User: The target is mycothiol acetyltransferase: MGREVVIRKATITDAEGKGYVHYHSWNETYTGLIDQEYLDSRSLKKCIESAKNYPQNTYVAIVDNKVIGFSCYLKARDEDLKDAGEINAIYILKDYYGLGIGKRLMDVCYNELSEYSMISLWVLKSNKHAIDFYEHLGFAKDGKEKEIKISEKTKLNEIRMVLDKFR
The starting nanobody, numbered sequentially, is: QVQLQESGGGLVQPGGSLRLSCAASGSSISDYTVGWYRQAPGKQREPVAISDAGGSTSYAEPVKGRFTISRDNAQNKVYLQMNSLKPEDTAVYYCWLYNELLGDPSWGQGTQVTVSS

Here is the predicted structure of the unmutated complex.
């Protein structure tokens, strides 16, 4: 048995670890999918600052006292979803892929969102690996798409996927 | 990149009210967590009020029941209604935006609130 993975709610003391994971895993995930100039402009310091400013609604995955993954949840942002929660982030350092951690990070969000009949998420349209992961967990595309401008020359095209708990 | 400009600060007597406004440009705030932070002289910047993108709000204990954060996604504005103001509320107030997808925060320049007789 390898070292144990702990999944628990984040506190402010996890902010540095969350920021580290966000910075590295975000860049790992989107290399080749979005503009490299934007990826090169991201800052570890800013990711840590954000995690310190908003520690709420976050679970962390910990191995050897290090944060190696996290997930975030909230009430769904989309006005057309009346009774839905949303998982708005899930990231895991690449070295920890394939250990079932992703599903465990999703499961704790399902528990936090248990009052809702539906769970939604947005995923980059070109991120086939993430879409396949969500489909394996029972999410399905619902036909909604959006475009997010993140810099003067870079836009993200996202699709919505939903998990209907009564299906 | 999102640009933020606060307004509505000023000098007010104890017990008075002020309404701070934050105008965002460059992107829609509908996908963002928004918040107000403050920094009193000689102190660290501290959170005041946060509205996540799903509409849930939270407040620092000293301001609960007195301050209300709200947002107007159509006008791309964030507000802080500040009632029953106390001298301890004297600080520079900063608007703040955060999107969990991006991880990169945006801050305003700040607006001074002074509560004094």
């Amino acid at each position: 048995m390898g070292r144990e993975v702990v999944i628990r709610k984040a506190t402010i003391t996890d902010a540095e670890g969350k920021g580290y994971v966000h910075y590295h895993s975000w860049n790992e995930t989107y290399t080749g999918l979005i503009d490299q100039e934007y990826l090169d402009s991201r800052s570890l310091k800013k990711c840590i600052e954000s995690a310190k400013n908003y520690p709420q609604n976050t679970y962390v995955a910990i191995v050897d006292n290090k944060v190696i993954g996290f997930s975030c949840y909230l009430k769904a942002r989309d006005e057309d979803l009346k009774d839905a929660g949303e998982i708005n982030a899930i990231y895991i350092l690449k070295d920890y892929y394939g250990l079932g951690i992703g599903k465990r990070l999703m499961d704790v969000c399902y528990n936090e969102l248990s009052e809702y009949s539906m769970i939604s998420l947005w995923v980059l349209k070109s991120n086939k690996h993430a879409i396949d992961f969500y489909e394996h967990l029972g999410f399905a595309k619902d036909g909604k798409e959006k475009e997010i401008k993140i810099s003067e020359k870079t836009k993200l095209n996202e699709i919505r996927m939903v998990l209907d708990k009564f299906r | 990149q999102v640009q933020l400009q606060e307004s509505g600060g000023g000098l007010v007597q104890p017990g008075g009210s002020l309404r701070l406004s934050c105008a965002a440009s460059g992107s829609s705030i509908s996908d963002y967590t928004v918040g107000w932070y403050r920094q009193a002289p000689g102190k660290q910047r501290e959170p005041v009020a946060i509205s996540d993108a799903g509409g849930s709000t939270s407040y620092a204990e000293p301001v609960k029941g007195r301050f209300t954060i709200s947002r107007d996604n159509a006008q791309n504005k964030v507000y802080l209604q500040m009632n029953s103001l106390k001298p301890e509320d004297t600080a520079v107030y900063y608007c703040w935006l955060y999107n969990e997808l991006l991880g990169d925060p945006s801050w305003g320049q700040g607006t001074q609130v002074t509560v004094s007789s």

Model: All structures and effects here are computed predictions, not experimental measurements.

User: The binder's Asp104 rests against target Lys46. What does Asp104 to Thr do?

Model: It is predicted to be neutral, so the starting sequence remains the working design. Threonine also touches Lys46, suggesting the negative charge is dispensable.

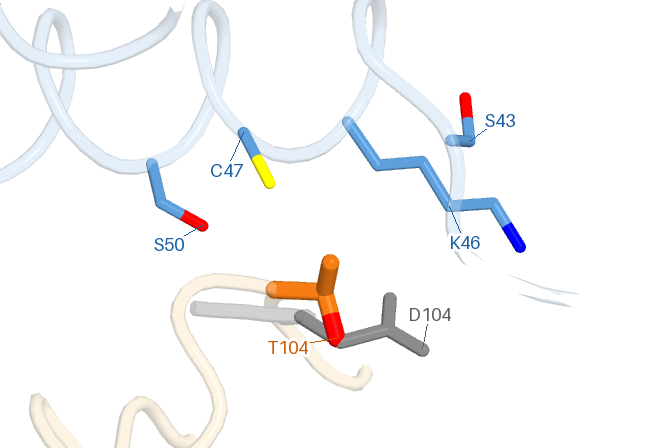
Asp104 to Thr near target Lys46, with the old side chain gray, the new orange and target residues blue. Throughout, dashed lines are the polar contacts of just the one model drawn; the text follows the consensus of the predictions, so the two can differ.

User: What about Asp52 to Ser with Leu101 to Phe? Asp52 touches target Tyr54, while Leu101 meets target Leu156 and has a backbone hydrogen bond with Trp26.

Model: The variant ranks lower and is dropped. Its placement is uncertain, so contacts cannot show which edit is responsible.

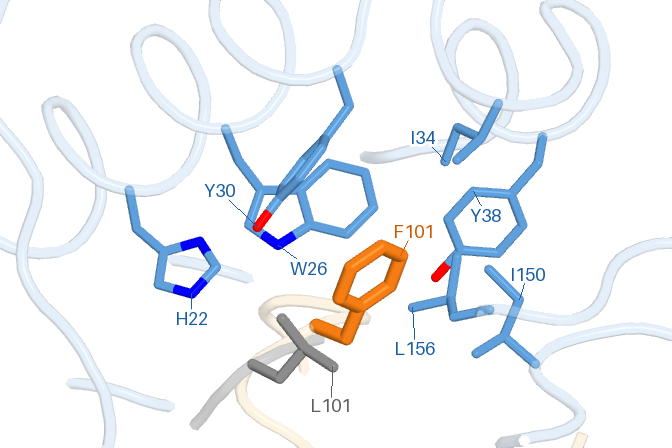
Leu101 to Phe, overlaid on the earlier pose, near target Trp26 and Leu156.

User: And Asp31 to Tyr? The aspartate forms a salt bridge with target Lys146 and a backbone hydrogen bond with Arg77.

Model: Predicted affinity is about unchanged, and Asp31 stays. Tyrosine keeps the backbone bond, lies against target Arg77, Asp78 and Lys146, and hydrogen-bonds to Asp78, perhaps offsetting the lost salt bridge.

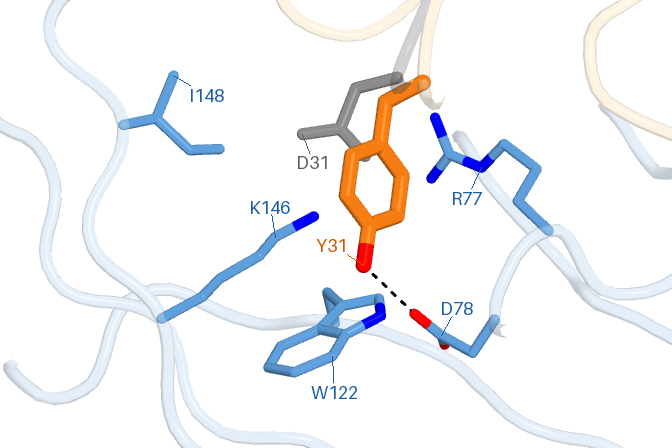
Asp31 to Tyr beside target Arg77, Asp78 and Lys146.

User: Binder Ile50 and Tyr98 both contact target Tyr54, and Tyr98 also meets target Ser50. How does Ile50 to Asn with Tyr98 to Ser fare?

Model: It ranks far lower and is discarded. No reliable pose emerges. These polar replacements probably cover the Tyr54 ring poorly, though their effects cannot be separated.

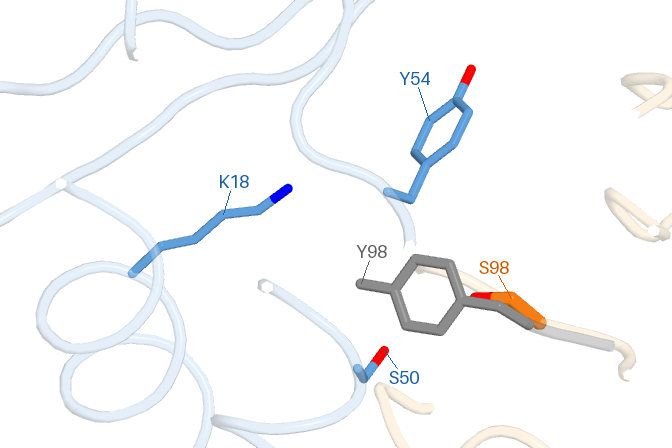
Tyr98 to Ser near target Ser50 and Tyr54.

User: Next is Leu102 to Phe with Asp104 to Phe. Leu102 touches target Ile150 and has a backbone hydrogen bond with Arg42; Asp104 touches target Lys46.

Model: The variant ranks about level and is not adopted. The nanobody sits differently: Phe102 meets target Tyr54, with backbone bonds to Arg77 and Asn88, while Phe104 meets target Arg77, Asp78 and Trp122. This says little about whether the rings fit the original pose.

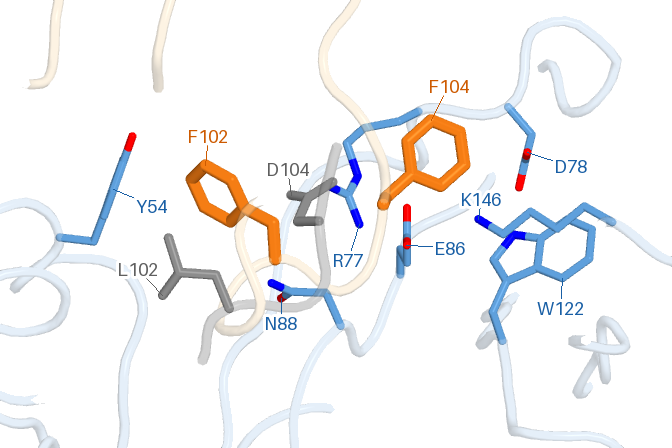
Leu102 to Phe and Asp104 to Phe near target Tyr54, Arg77 and Trp122, with the old binder overlaid on the new pose.

User: What about Asp31 to Leu, replacing the partner of target Lys146 and Arg77?

Model: It is predicted to be strongly deleterious and is rejected. The pose is unresolved. Leucine may suit this charged patch poorly because, unlike aspartate or tyrosine, its side chain has no polar group.

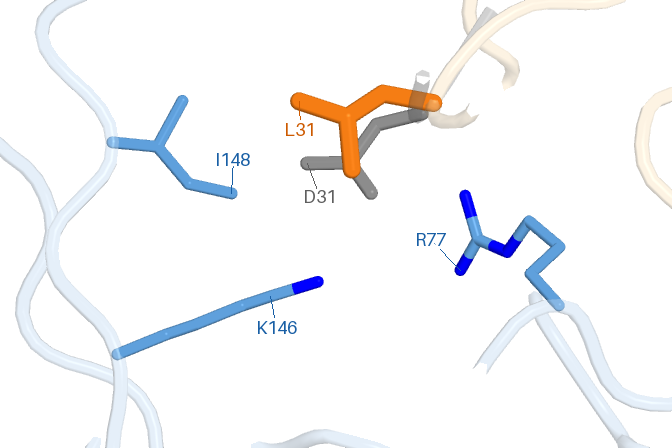
Asp31 to Leu near target Arg77 and Lys146.

User: And Glu100 to Leu? The glutamate pairs with target Lys18, has a backbone hydrogen bond with His22, and touches Cys72, Asn88 and Ala89.

Model: It is equivalent by the score, so Glu100 stays. Leucine retains everything but the salt bridge, suggesting that filling this space matters more than charge.

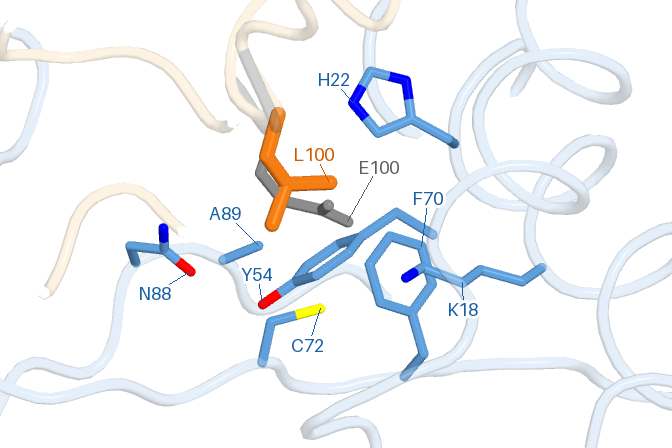
Glu100 to Leu among target Lys18, His22, Cys72 and Asn88.

User: Binder Thr33 touches target Tyr54, and Leu101 engages target Trp26 and Leu156. What follows from Thr33 to Val with Leu101 to Met?

Model: Predicted affinity increases, making this the working design. Valine still touches Tyr54. Methionine lies against Trp26 and Leu156, with backbone hydrogen bonds to target His22, Trp26 and Tyr91. Its flexible chain may fit this hydrophobic pocket better, but either edit could contribute.

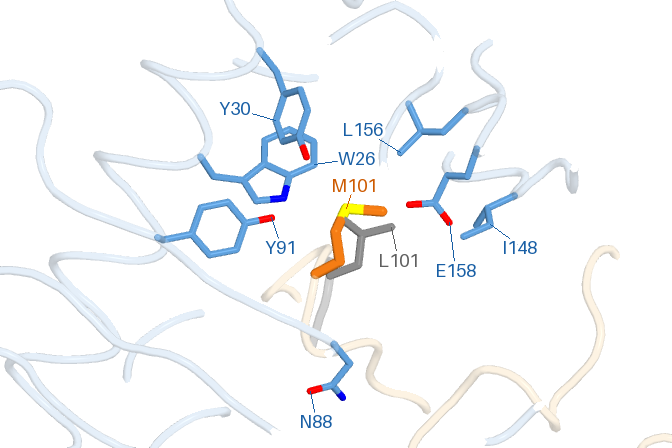
Leu101 to Met among target Trp26, Tyr91 and Leu156.

User: What does Tyr98 to Lys do, where the ring lies against target Ser50 and Tyr54?

Model: It is predicted to destabilize the complex greatly, so Tyr98 stays. The variant cannot be placed reliably. A flexible, charged chain probably cannot replace the ring's broad packing surface.

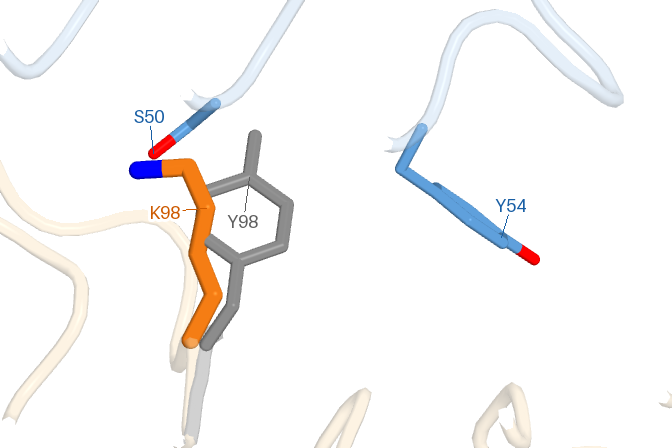
Tyr98 to Lys, overlaid on the earlier pose, beside target Ser50 and Tyr54.

User: Binder Ala53 touches target Arg77. What about Ala53 to Pro?

Model: It is superior by the score and joins the working design. Proline keeps Arg77 and also reaches target Leu74. Its ring may both add nonpolar contact and stiffen CDR2.

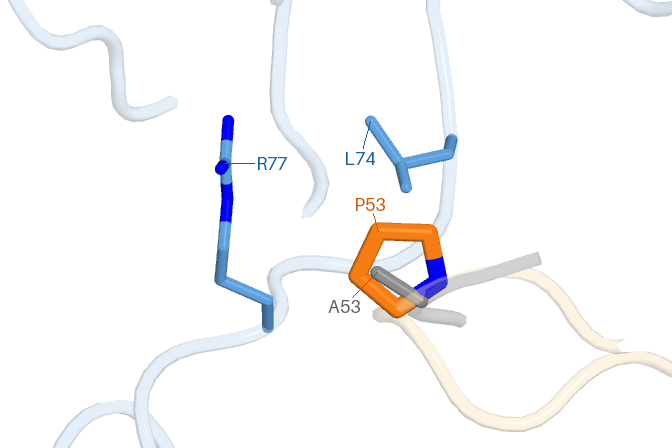
Ala53 to Pro beside target Leu74 and Arg77.

User: And Asp52 to Val with Gly54 to Gln? Asp52 now only grazes target Tyr54, Asn57 and Leu74, and binder Gly54 skims target Leu74 through Arg77.

Model: The variant ranks far lower and is dropped. The pose shifts, leaving valine brushing target Ile150 and Ser151, and glutamine target Ser41. Binder Asp31 loses a salt bridge with target Arg77, Tyr37 its hydrogen bond to target Asn53, and Ile50 its contact with target Tyr54. The loop may not accommodate these side chains in its former position.

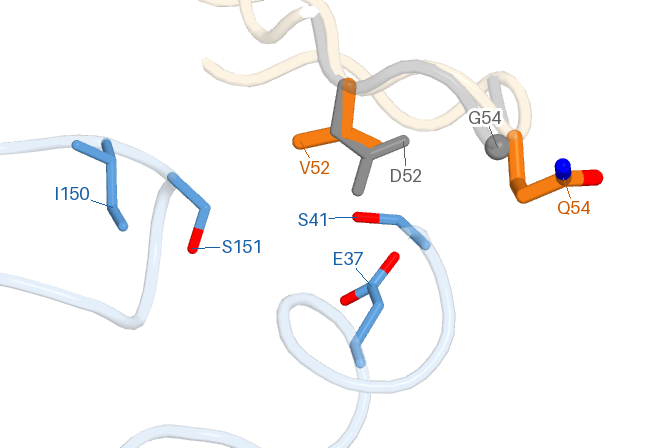
Asp52 to Val and Gly54 to Gln near target Ser41 and Ile150, with the old binder overlaid on the new pose.

User: What about reverting Met101 to Leu? Methionine lies against target Trp26 and Leu156, with backbone bonds to His22, Trp26 and Tyr91.

Model: Predicted affinity decreases, so Met101 stays. Leucine keeps only the backbone bond with Trp26, suggesting methionine seats the loop better in this design.

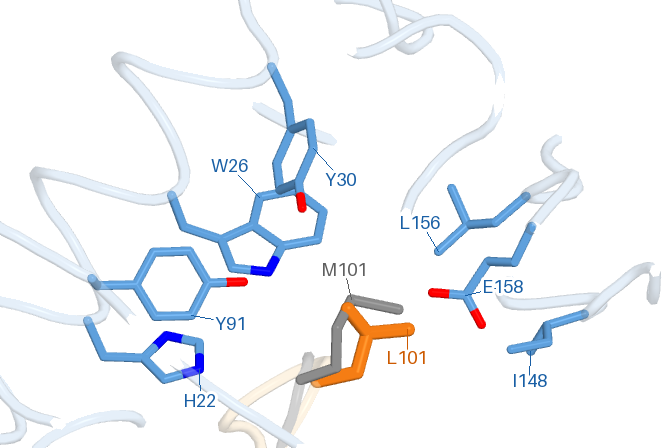
Met101 to Leu near target His22, Trp26 and Tyr91.

User: Binder Pro105 rests on target Lys46. How does Pro105 to Glu fare?

Model: It is predicted to be beneficial and is carried forward. Glutamate touches target Ser50 and hydrogen-bonds to Asn53. Binder Leu102 gains contact with target Trp26, and Gly103 a backbone bond with target His22. Binder Tyr37 stops packing against Asn53, and Trp107 loses its hydrogen bond to target Glu49. Removing proline may let CDR3 settle more closely.

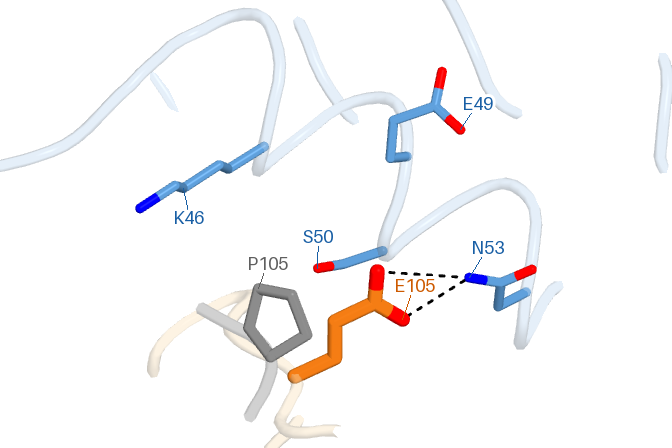
Pro105 to Glu near target Lys46, Ser50 and Asn53.

User: Next is Asp52 to Ile with Pro53 to Ser. Asp52 grazes target Tyr54, Asn57 and Leu74; Pro53 contacts target Leu74 and Arg77.

Model: The pair is inferior by the score and is not kept. Isoleucine packs against Tyr54 and Leu74, and serine retains proline's partners, but binder Asp31 trades its Arg77 salt bridge for a backbone bond. Lost loop rigidity might outweigh the added packing.

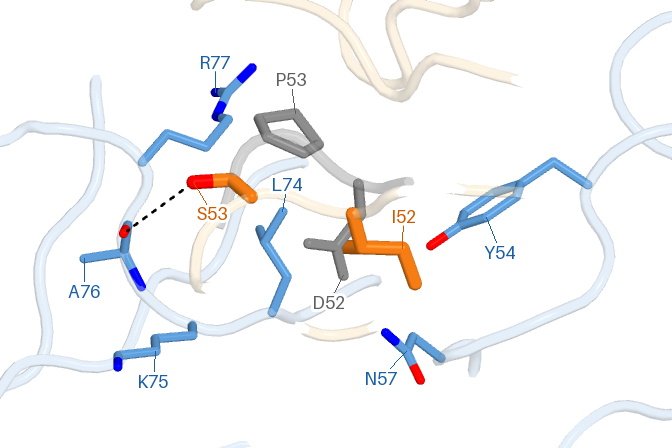
Asp52 to Ile and Pro53 to Ser near target Tyr54, Leu74 and Arg77.

User: And Pro53 to Lys with Leu102 to Ile? Proline meets target Leu74 and Arg77; leucine meets target Trp26 and Ile150, with a backbone bond to Arg42.

Model: This ranks lower and is set aside. Lysine touches Leu74 and forms salt bridges with target Asp78 and Glu86, but approaches the target's positive Lys146. Isoleucine keeps only Ile150, and binder Met101 stops packing against Trp26. Repulsion or a looser pocket could be responsible, despite contacts gained elsewhere.

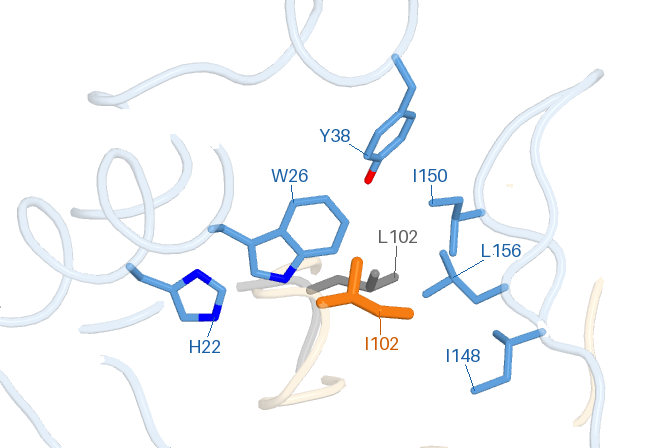
Leu102 to Ile near target Trp26 and Ile150.

User: What does Met101 to Leu do with Glu105 present? Methionine now touches target Trp26 and Leu156, with backbone bonds to His22 and Trp26.

Model: Here it is predicted to be neutral, and Met101 remains. Leucine loses the packing, and binder Glu100 loses target Asn88, but the backbone bonds survive. The edit at 105 may make the loop less dependent on methionine.

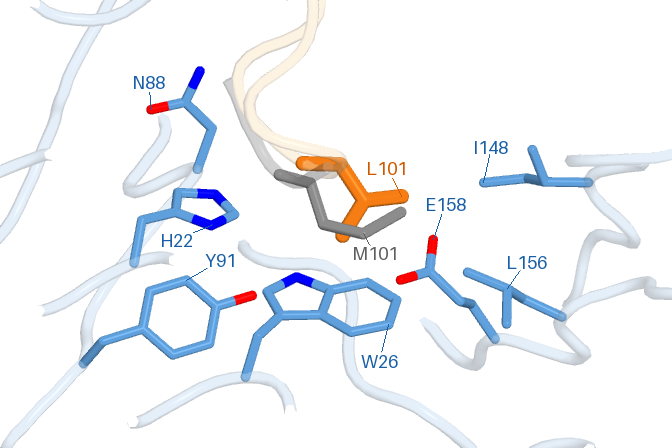
Met101 to Leu near target His22, Trp26 and Leu156.

User: What about Asp31 to Ala with Gly54 to Asp? Asp31 forms salt bridges with target Arg77 and Lys146; Gly54 skims target Leu74 through Arg77.

Model: Predicted affinity decreases sharply, and neither edit is kept. Alanine touches Arg77 and has a backbone bond with it, while the new aspartate meets target Lys75. Binder Tyr37 and Asp52 gain contacts, but Glu100 and Met101 lose some packing. Losing the salt bridges or glycine's flexibility may explain the drop.

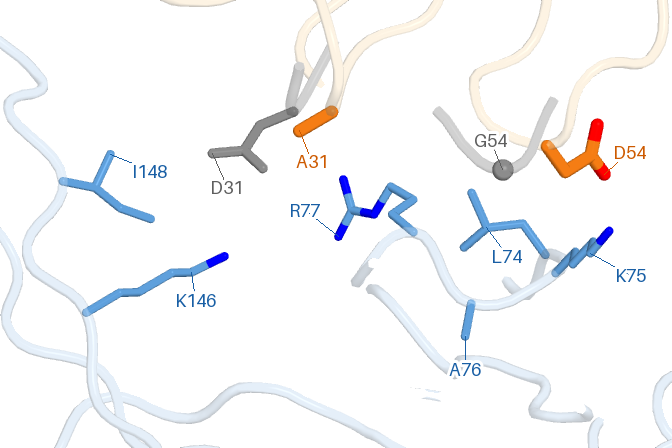
Asp31 to Ala and Gly54 to Asp near target Lys75, Arg77 and Lys146.

User: Which design ranks highest overall?

Model: The one combining Thr33 to Val, Ala53 to Pro, Leu101 to Met and Pro105 to Glu, which ranks far above the start and has a confidently modelled interface: QVQLQESGGGLVQPGGSLRLSCAASGSSISDYVVGWYRQAPGKQREPVAISDPGGSTSYAEPVKGRFTISRDNAQNKVYLQMNSLKPEDTAVYYCWLYNEMLGDESWGQGTQVTVSS

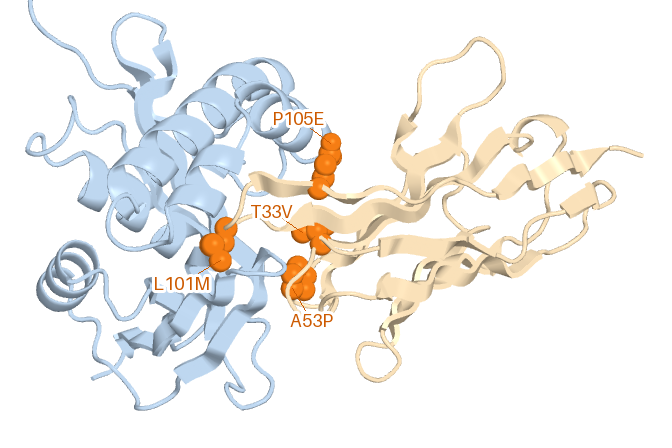
The final complex, with the target pale blue, the binder pale orange and changed side chains as orange spheres.

User: What does this target want from a binder?

Model: The predictions favor nonpolar and aromatic cover for target Tyr54, supplied by binder Val33, Ile50, Trp96 and Tyr98. They favor a CDR3 anchored by backbone hydrogen bonds, with Met101 and Leu102 against target Trp26 and Glu105 reaching target Asn53. Leucine can serve at 101 once Glu105 is present, and charge appears optional at 100 and 104. Near target Arg77, they favor proline at binder position 53 and a hydrogen-bonding side chain, aspartate or tyrosine, at 31.

They disfavor leucine at 31 and lysine at 98. Replacing binder Asp52, Pro53 or Gly54 also looks risky, although that evidence comes only from paired edits.